Designing a nanobody against an asparagus pentatricopeptide repeat protein

The target is pentatricopeptide repeat-containing protein At1g05600-like isoform X1, from Asparagus officinalis.

Target sequence: MCNRGFRPTVGLYEKKIAALCDDKRVGDAVRALETEMKGRGCVPSVRVYDLIMGGFCKEGKAMRAAEMLKRMERQVGCVAKKESFEIVVNGLLGERKFVEASEVLEKMARRRYWAGGEVYSEVVRGLCCAGRRYEAVLWLEEMASQEKVPEVSAWSSLVSLVCVDHDSVQLSSCLDSVADD

Starting nanobody, numbered sequentially along the chain: EVQLVESGGGLVQPGGSLRLSCAASGRTSGISIMAWFRQAPGQEREFVAGIFWRVGITLYADSVRGRFTNSRDNSKNTLYLQMNSLRAEDTAVYYCAAAKLLFGLGPDDPSSYDYWGQGTLVTVSS

In silico complex, binder last:
Amino acid sequence: MCNRGFRPTVGLYEKKIAALCDDKRVGDAVRALETEMKGRGCVPSVRVYDLIMGGFCKEGKAMRAAEMLKRMERQVGCVAKKESFEIVVNGLLGERKFVEASEVLEKMARRRYWAGGEVYSEVVRGLCCAGRRYEAVLWLEEMASQEKVPEVSAWSSLVSLVCVDHDSVQLSSCLDSVADD
Amino acid sequence: EVQLVESGGGLVQPGGSLRLSCAASGRTSGISIMAWFRQAPGQEREFVAGIFWRVGITLYADSVRGRFTNSRDNSKNTLYLQMNSLRAEDTAVYYCAAAKLLFGLGPDDPSSYDYWGQGTLVTVSS
Repeated sequence: MCNRGFRPTVGLYEKKIAALCDDKRVGDAVRALETEMKGRGCVPSVRVYDLIMGGFCKEGKAMRAAEMLKRMERQVGCVAKKESFEIVVNGLLGERKFVEASEVLEKMARRRYWAGGEVYSEVVRGLCCAGRRYEAVLWLEEMASQEKVPEVSAWSSLVSLVCVDHDSVQLSSCLDSVADD
Repeated sequence: EVQLVESGGGLVQPGGSLRLSCAASGRTSGISIMAWFRQAPGQEREFVAGIFWRVGITLYADSVRGRFTNSRDNSKNTLYLQMNSLRAEDTAVYYCAAAKLLFGLGPDDPSSYDYWGQGTLVTVSS
């Protein structure tokens, strides 16, 4: 029987997974991760997970990228980087999944990974549209604490969006939270 | 590392007014919200009013809306509660609370707050 002692390096799998993602074959990249890398005891790197998550986002499957981020977080010895979270947040925002983006952004805040101010502004607007105004106020406060406040007219618009008192239930109070999706 | 000291409680007649103060000291940087809670005998602590510290957005319990006004003085790290049109059911120990990070729970949940004062008694009685 031929010698099977040769083990592909993590770098070799990174190249294979990158090529599969470039070919819009992200499902094949996930199979390579789960059956080939892990089956041969090759521990997936942060780079591998980032490639797959980026591939999912490019295919308009940001929720699958978010699931992959959760898998990476559960893997012993694999620590998600700021860039890992940013891939998923930006993908979710691009698909208008604002509640889900807010949840990932909260994980970033707990790790002291600070997003750009436009990300926060986009999440604030999206949460308001979803009727989640209390959570939107939390992000306004976080923007202020991180000095990510935009120029005055943009800031006033965000504050007004959160605290409109003269209209329907969805615009009436900062405490009118909607239940989770 | 953050100390909160309430003052201004006392005895007042129904329809009267009181102003509570809460001075924050110590490592106060990063406080995101300060709030007033109250506790009547035999009751759980009840949210009264809060203010998101940097943005200045205020929150009120329905029972006090229109009668109580939250305000702050950023230069003194002091939270105020102006209580007007007081009623017997407003009788309670009033607590000041502060939190630096407020995710997952609401501003009306006492578990959201890391720092608490000792309380100041307000009695509304004829």

Every structure here, and every gain, loss or lack of change in binding, is a computed estimate rather than a measurement.

Step 1. The starting design, our first incumbent, receives L105S in CDR3, where the leucine only grazes target Y134. Predicted binding is essentially unchanged, and the incumbent stays. Serine makes no lasting contact with the target, which suggests that the leucine side chain contributes little.

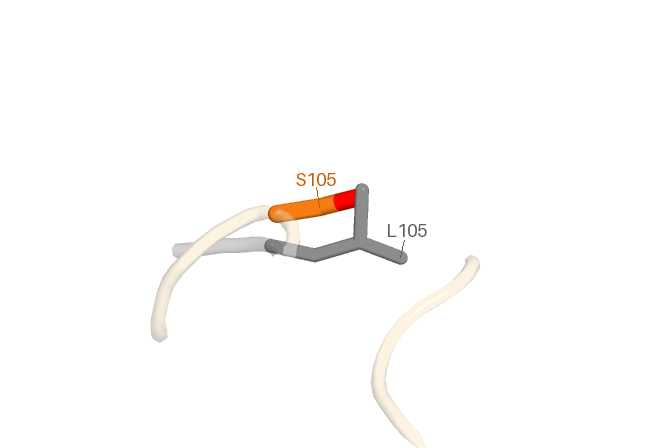
L105S, with the old binder overlaid on the new pose and no target residue near enough to draw; close-ups show old side chains in gray, new ones in orange and target residues in blue. Dashes in these pictures mark polar contacts in a single prediction; the description keeps to bonds found in a majority of the models.

Step 2. V55R replaces a CDR2 valine that rests against target L140 and W155 and forms a backbone hydrogen bond to target E141. The mutation is predicted to impair binding severely and is discarded. The variant cannot be placed reliably on the target, so there are no new contacts to inspect. A long, charged side chain probably fits poorly where valine meets two hydrophobic residues.

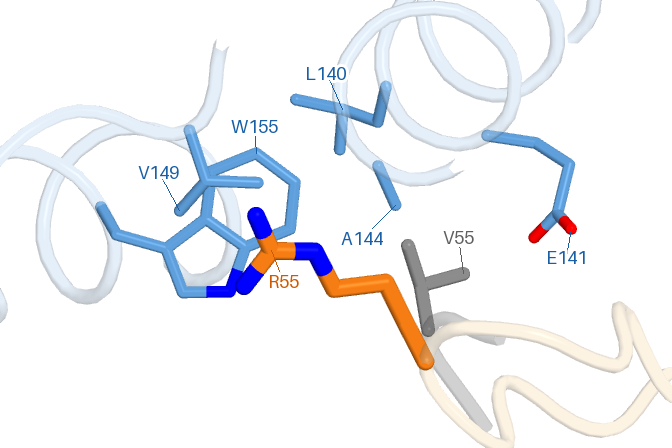
V55R overlaid on the earlier design's pose, with target L140, E141, A144 and W155.

Step 3. P107M changes a CDR3 proline that lies against target Y134. This is predicted to improve binding, and the variant becomes the incumbent. Methionine keeps the contact and adds a backbone hydrogen bond to Y134, while a shift in pose brings binder L59 against the same tyrosine. Proline has no backbone NH and restricts the loop's shape, so replacing it may let CDR3 settle better around Y134.

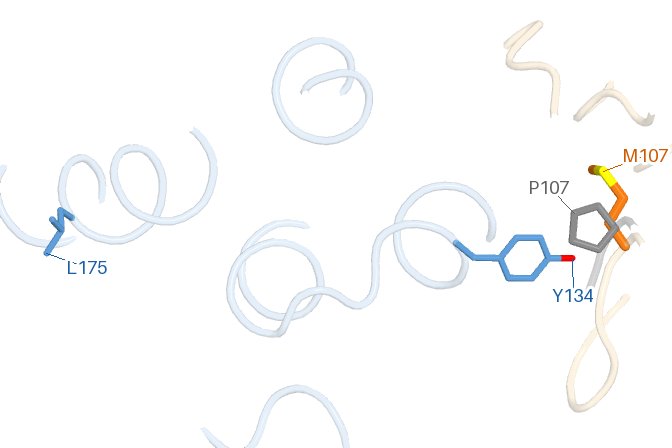
P107M beside target Y134 and L175.

Step 4. L102E puts an acid in place of a CDR3 leucine that makes only glancing contact with target L138. Modelled binding holds about level, so the mutation is not kept. The glutamate finds no stable partner. Binder L101 now meets L138, while binder F103 loses a backbone hydrogen bond to target R110, and these changes may roughly cancel.

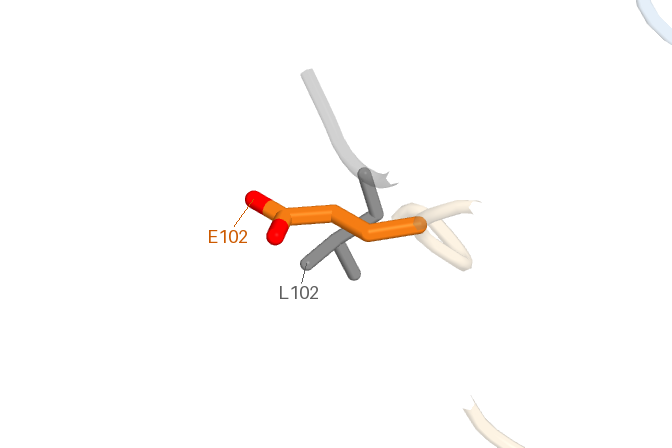
L102E, with no target residue near enough to draw.

Step 5. L101R and G106R enter CDR3 together, where L101 brushes target E142 and G106 brushes target Y134. The pair is predicted to improve binding, and both mutations join the incumbent. R106 forms a salt bridge with D181, the last residue of the target sequence, whereas R101 has no persistent contact. The pose moves: binder L59 reaches target L175, and binder F103 gains target E142 but loses its backbone hydrogen bond to R110. Added positive charge may suit the acidic residues nearby, though neither arginine can be credited separately.

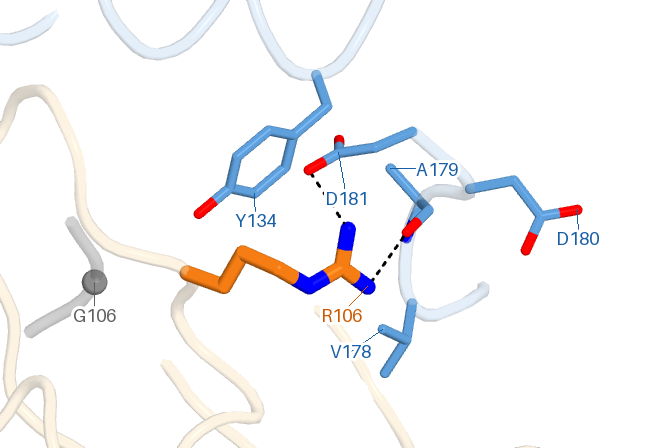
G106R with target Y134 and residues V178 to D181.

Step 6. L59F alters a CDR2 leucine that now touches target Y134, L175 and S177. Binding is predicted to improve, making this variant the incumbent. In an adjusted pose, phenylalanine gives up L175 and S177 and lies against target R133, Y134 and V137, while binder F103 picks up target A109. The broad, flat ring probably covers this stretch of helix better than leucine does.

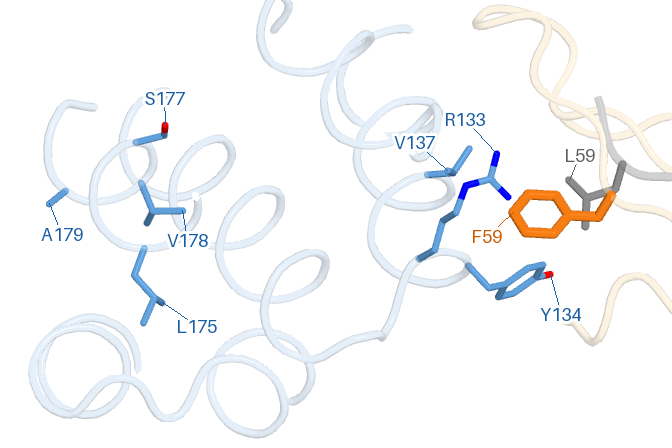
L59F with target R133, Y134, V137, L175 and S177.

Step 7. S32G in CDR1 is combined with F52L in CDR2. The serine just reaches target E141, while the phenylalanine sits against target Y134, V137, L138 and E141. Together the mutations are predicted to impair binding, and neither is retained. G32 still only skims E141, and L52 keeps V137 and E141 but loses Y134 and L138. As the pose shifts, binder L102 and F103 also leave L138, and binder F59 leaves R133. Binder V55 gains side contact with E141 and binder L105 a backbone hydrogen bond to Y134, apparently too little to compensate. The lost contacts cast suspicion on F52L, but this pair alone cannot settle it.

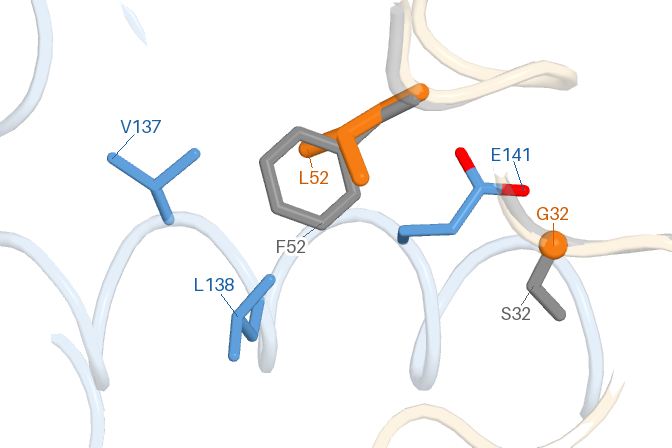
S32G and F52L near target V137, L138 and E141, with the old binder overlaid on the new pose.

Step 8. F52L is now made by itself, removing the ring that spans target Y134, V137, L138 and E141. It too is predicted to impair binding, and the incumbent stands. Leucine again holds only V137 and E141. The binder repositions, gaining the L105 backbone hydrogen bond to Y134 but pulling F59 from R133 and F103 from L138. F52L is therefore enough to produce a loss without S32G, probably because leucine cannot cover the same surface as an aromatic ring.

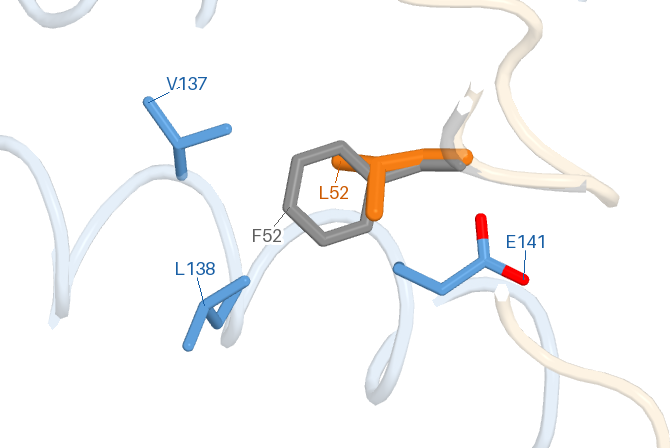
F52L near target V137, L138 and E141, with the old binder overlaid on the new pose.

Step 9. F52I and F103Y change two phenylalanines at once. F52 covers the patch from target Y134 to E141, and F103, in CDR3, contacts target E106, A109, L138, W139 and E142. The combination is predicted to impair binding sharply and is dropped. In the altered pose, I52 reaches only V137 and L138. Y103 keeps E106 and W139 and hydrogen bonds to E142, but loses A109 and L138. Reduced nonpolar contact at both sites probably outweighs the new bond, though each mutation's share is unknown.

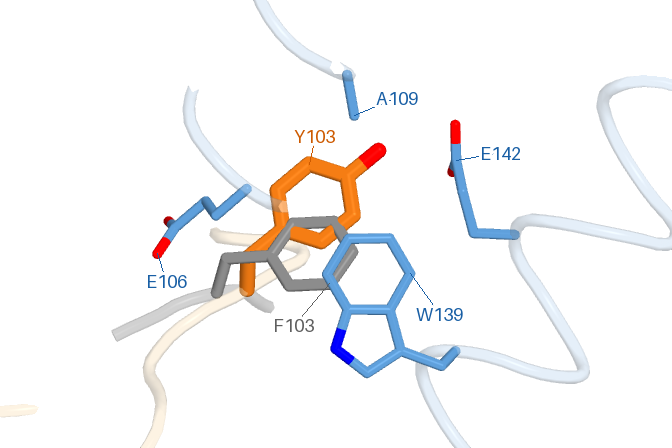
F103Y with target E106, A109, W139 and E142, with the old binder overlaid on the new pose.

Step 10. G104E adds a side chain to a CDR3 glycine that sits at the edge of contact with target E106 and R110. The predicted effect on binding is neutral, leaving the incumbent in place. Glutamate forms a salt bridge with R110 but also comes close to the negatively charged E106. Attraction and repulsion plausibly offset each other, a reminder to check all the neighbours of a new charge.

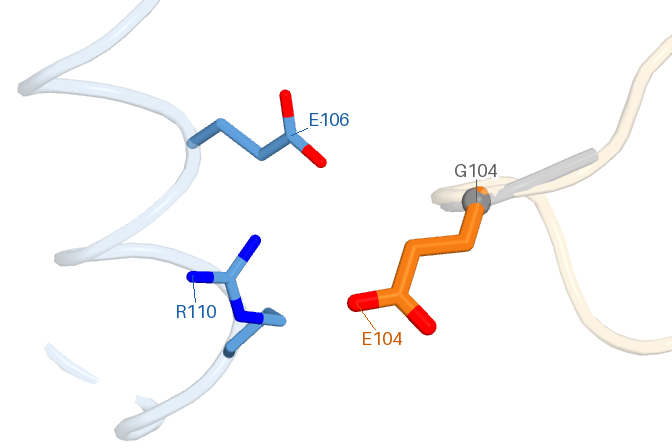
G104E with target E106 and R110.

Step 11. F52Y is paired with L102H. F52 lies against target Y134, V137, L138 and E141, and L102, in the present incumbent, rests on target L138, E141 and E142. These mutations are predicted to impair binding and are set aside. Both new residues keep the old partners, with Y52 hydrogen bonding to Y134 and H102 to E142 and the backbone of L138. The pose changes, however, costing the binder its F59 contact with R133, its F103 contact with A109 and its M107 backbone hydrogen bond to Y134. The new polar bonds may come at the expense of the wider fit, but the loss cannot be assigned to either mutation.

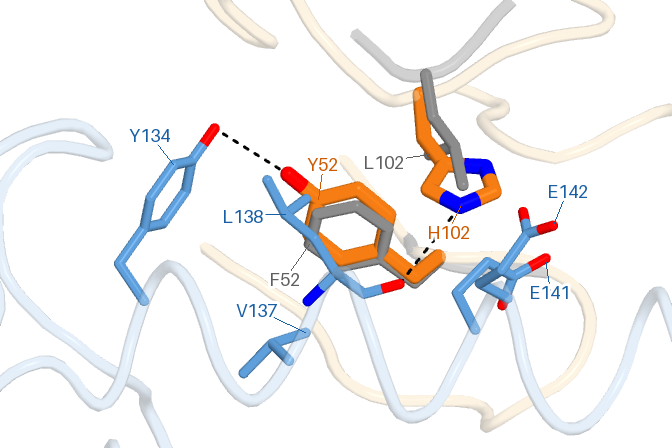
F52Y and L102H with target Y134, V137, L138, E141 and E142, with the old binder overlaid on the new pose.

Step 12. F52V, alone, substitutes a small branched side chain for the ring lying across target Y134, V137, L138 and E141. It is predicted to impair binding greatly, so F52 remains. No dependable binding arrangement emerges. Valine is smaller than leucine and fares worse, which fits the idea that this position needs enough bulk to span the patch.

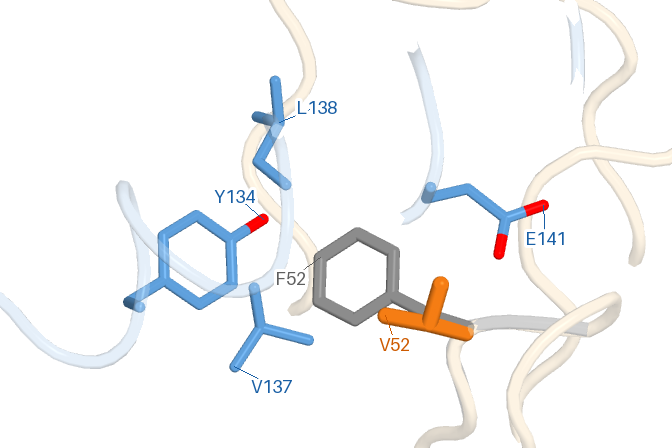
F52V overlaid on the earlier design's pose, with target Y134, V137, L138 and E141.

Step 13. S32N revisits the CDR1 serine that lightly touches target E141. Predicted binding hardly moves, and the incumbent is unchanged. Asparagine comes near target S145 as well as E141, but both contacts are marginal. The position seems too peripheral for this modest change to matter.

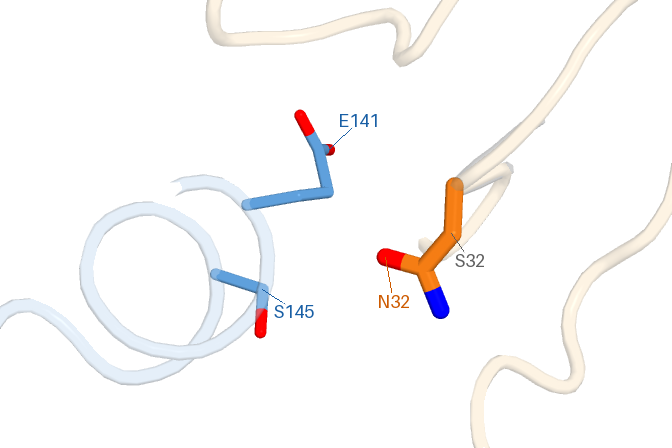
S32N with target E141 and S145, with the old binder overlaid on the new pose.

Step 14. R54Y and I57L both fall in CDR2. R54 lies along target E141, A144 and S145, holding E141 through a salt bridge and a backbone hydrogen bond, while I57 contacts target V137 and C163. The double mutation is predicted to impair binding and is not carried forward. Y54 preserves the surface contacts and backbone bond but cannot form the salt bridge, and L57 loses C163. Binder V55 gains contact with E141, but F59 parts from R133 and F103 from A109. The missing charge, the changed shape at 57, or both could be responsible.

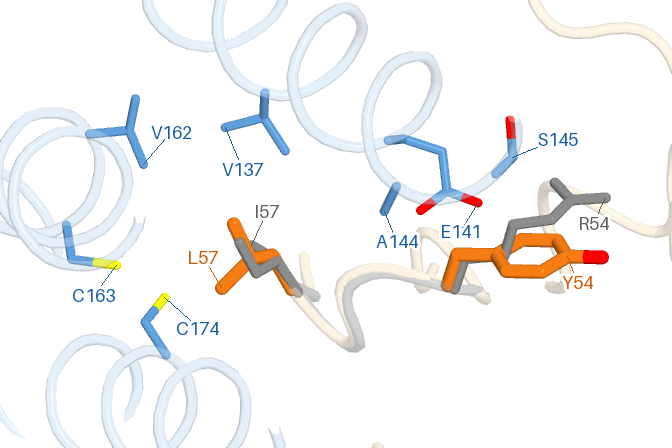
R54Y and I57L with target V137, E141, A144, S145 and C163, with the old binder overlaid on the new pose.

Step 15. F52Y returns alongside V55K, changing the ring on target Y134, V137, L138 and E141 and the valine on target L140 and W155. The pair is predicted to impair binding heavily and is rejected. The modelled complex is too uncertain to yield contacts. Lysine, like arginine in step 2, would put a charge against a hydrophobic patch and is a likely contributor, although F52Y may add to the loss.

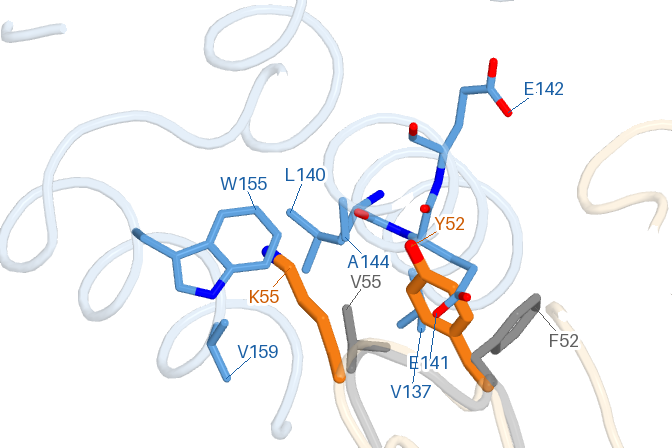
F52Y and V55K overlaid on the earlier design's pose, with target V137, L140, E141 and W155.

Step 16. F59L restores the original leucine in place of the ring on target R133, Y134 and V137, while L102R replaces the leucine on target L138, E141 and E142. This variant is predicted to impair binding, and the incumbent survives. L59 touches only Y134 and L171. R102 trades its nonpolar contacts for a salt bridge with E142 and a hydrogen bond to the backbone of target A109, and binder F103 gains R110 but loses L138. Undoing step 6 could account for the decline, so the arginine's own effect is unresolved.

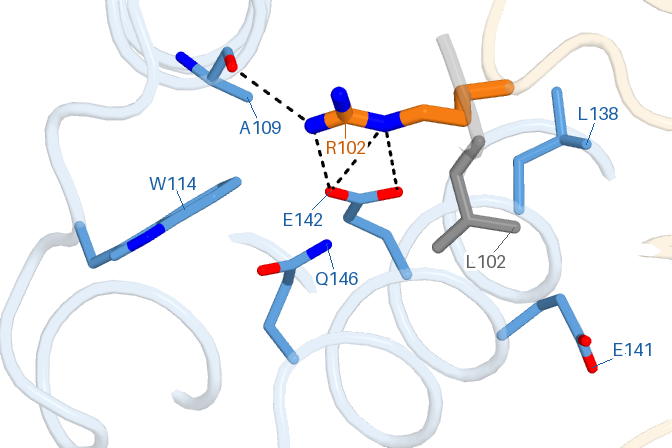
L102R with target A109, L138, E141 and E142.

The best design overall is the incumbent from step 6, carrying L59F, L101R, G106R and P107M. It is predicted to bind far better than the starting nanobody, and its interface is modelled with confidence.

Final sequence: EVQLVESGGGLVQPGGSLRLSCAASGRTSGISIMAWFRQAPGQEREFVAGIFWRVGITFYADSVRGRFTNSRDNSKNTLYLQMNSLRAEDTAVYYCAAAKRLFGLRMDDPSSYDYWGQGTLVTVSS

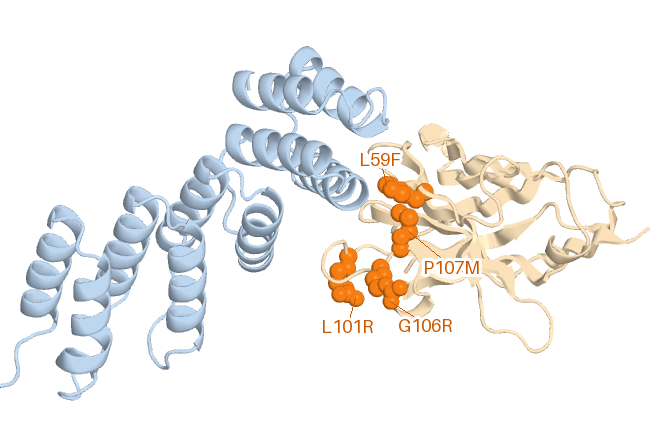
The whole final complex, with the target in pale blue, the binder in pale orange and side chains that differ from the start as orange spheres.

The predictions favor a binder that covers the target's helical surface around Y134, V137, L138 and E141 with well-fitted nonpolar side chains. In CDR2, that means phenylalanine at 52 and 59, and a compact hydrophobic residue such as valine at 55 against target L140 and W155. Binder R54 pairs with target E141 and I57 reaches target C163, though these two were only changed together.

In CDR3, the favored design has L102 against target L138, F103 beside target A109, L138 and W139, and methionine rather than proline at 107, with a backbone hydrogen bond to target Y134. The arginines at 101 and 106 help as a pair, but neither is among the main contacts of the final model. Binder positions 32, 104 and 105 are indifferent to the single mutations tried.

The predictions argue against smaller aliphatic residues at 52 and long, positively charged ones at 55. They also discourage adding a hydrogen bond or salt bridge where it brings like charges together or costs nonpolar contact around target R133, Y134 and L138.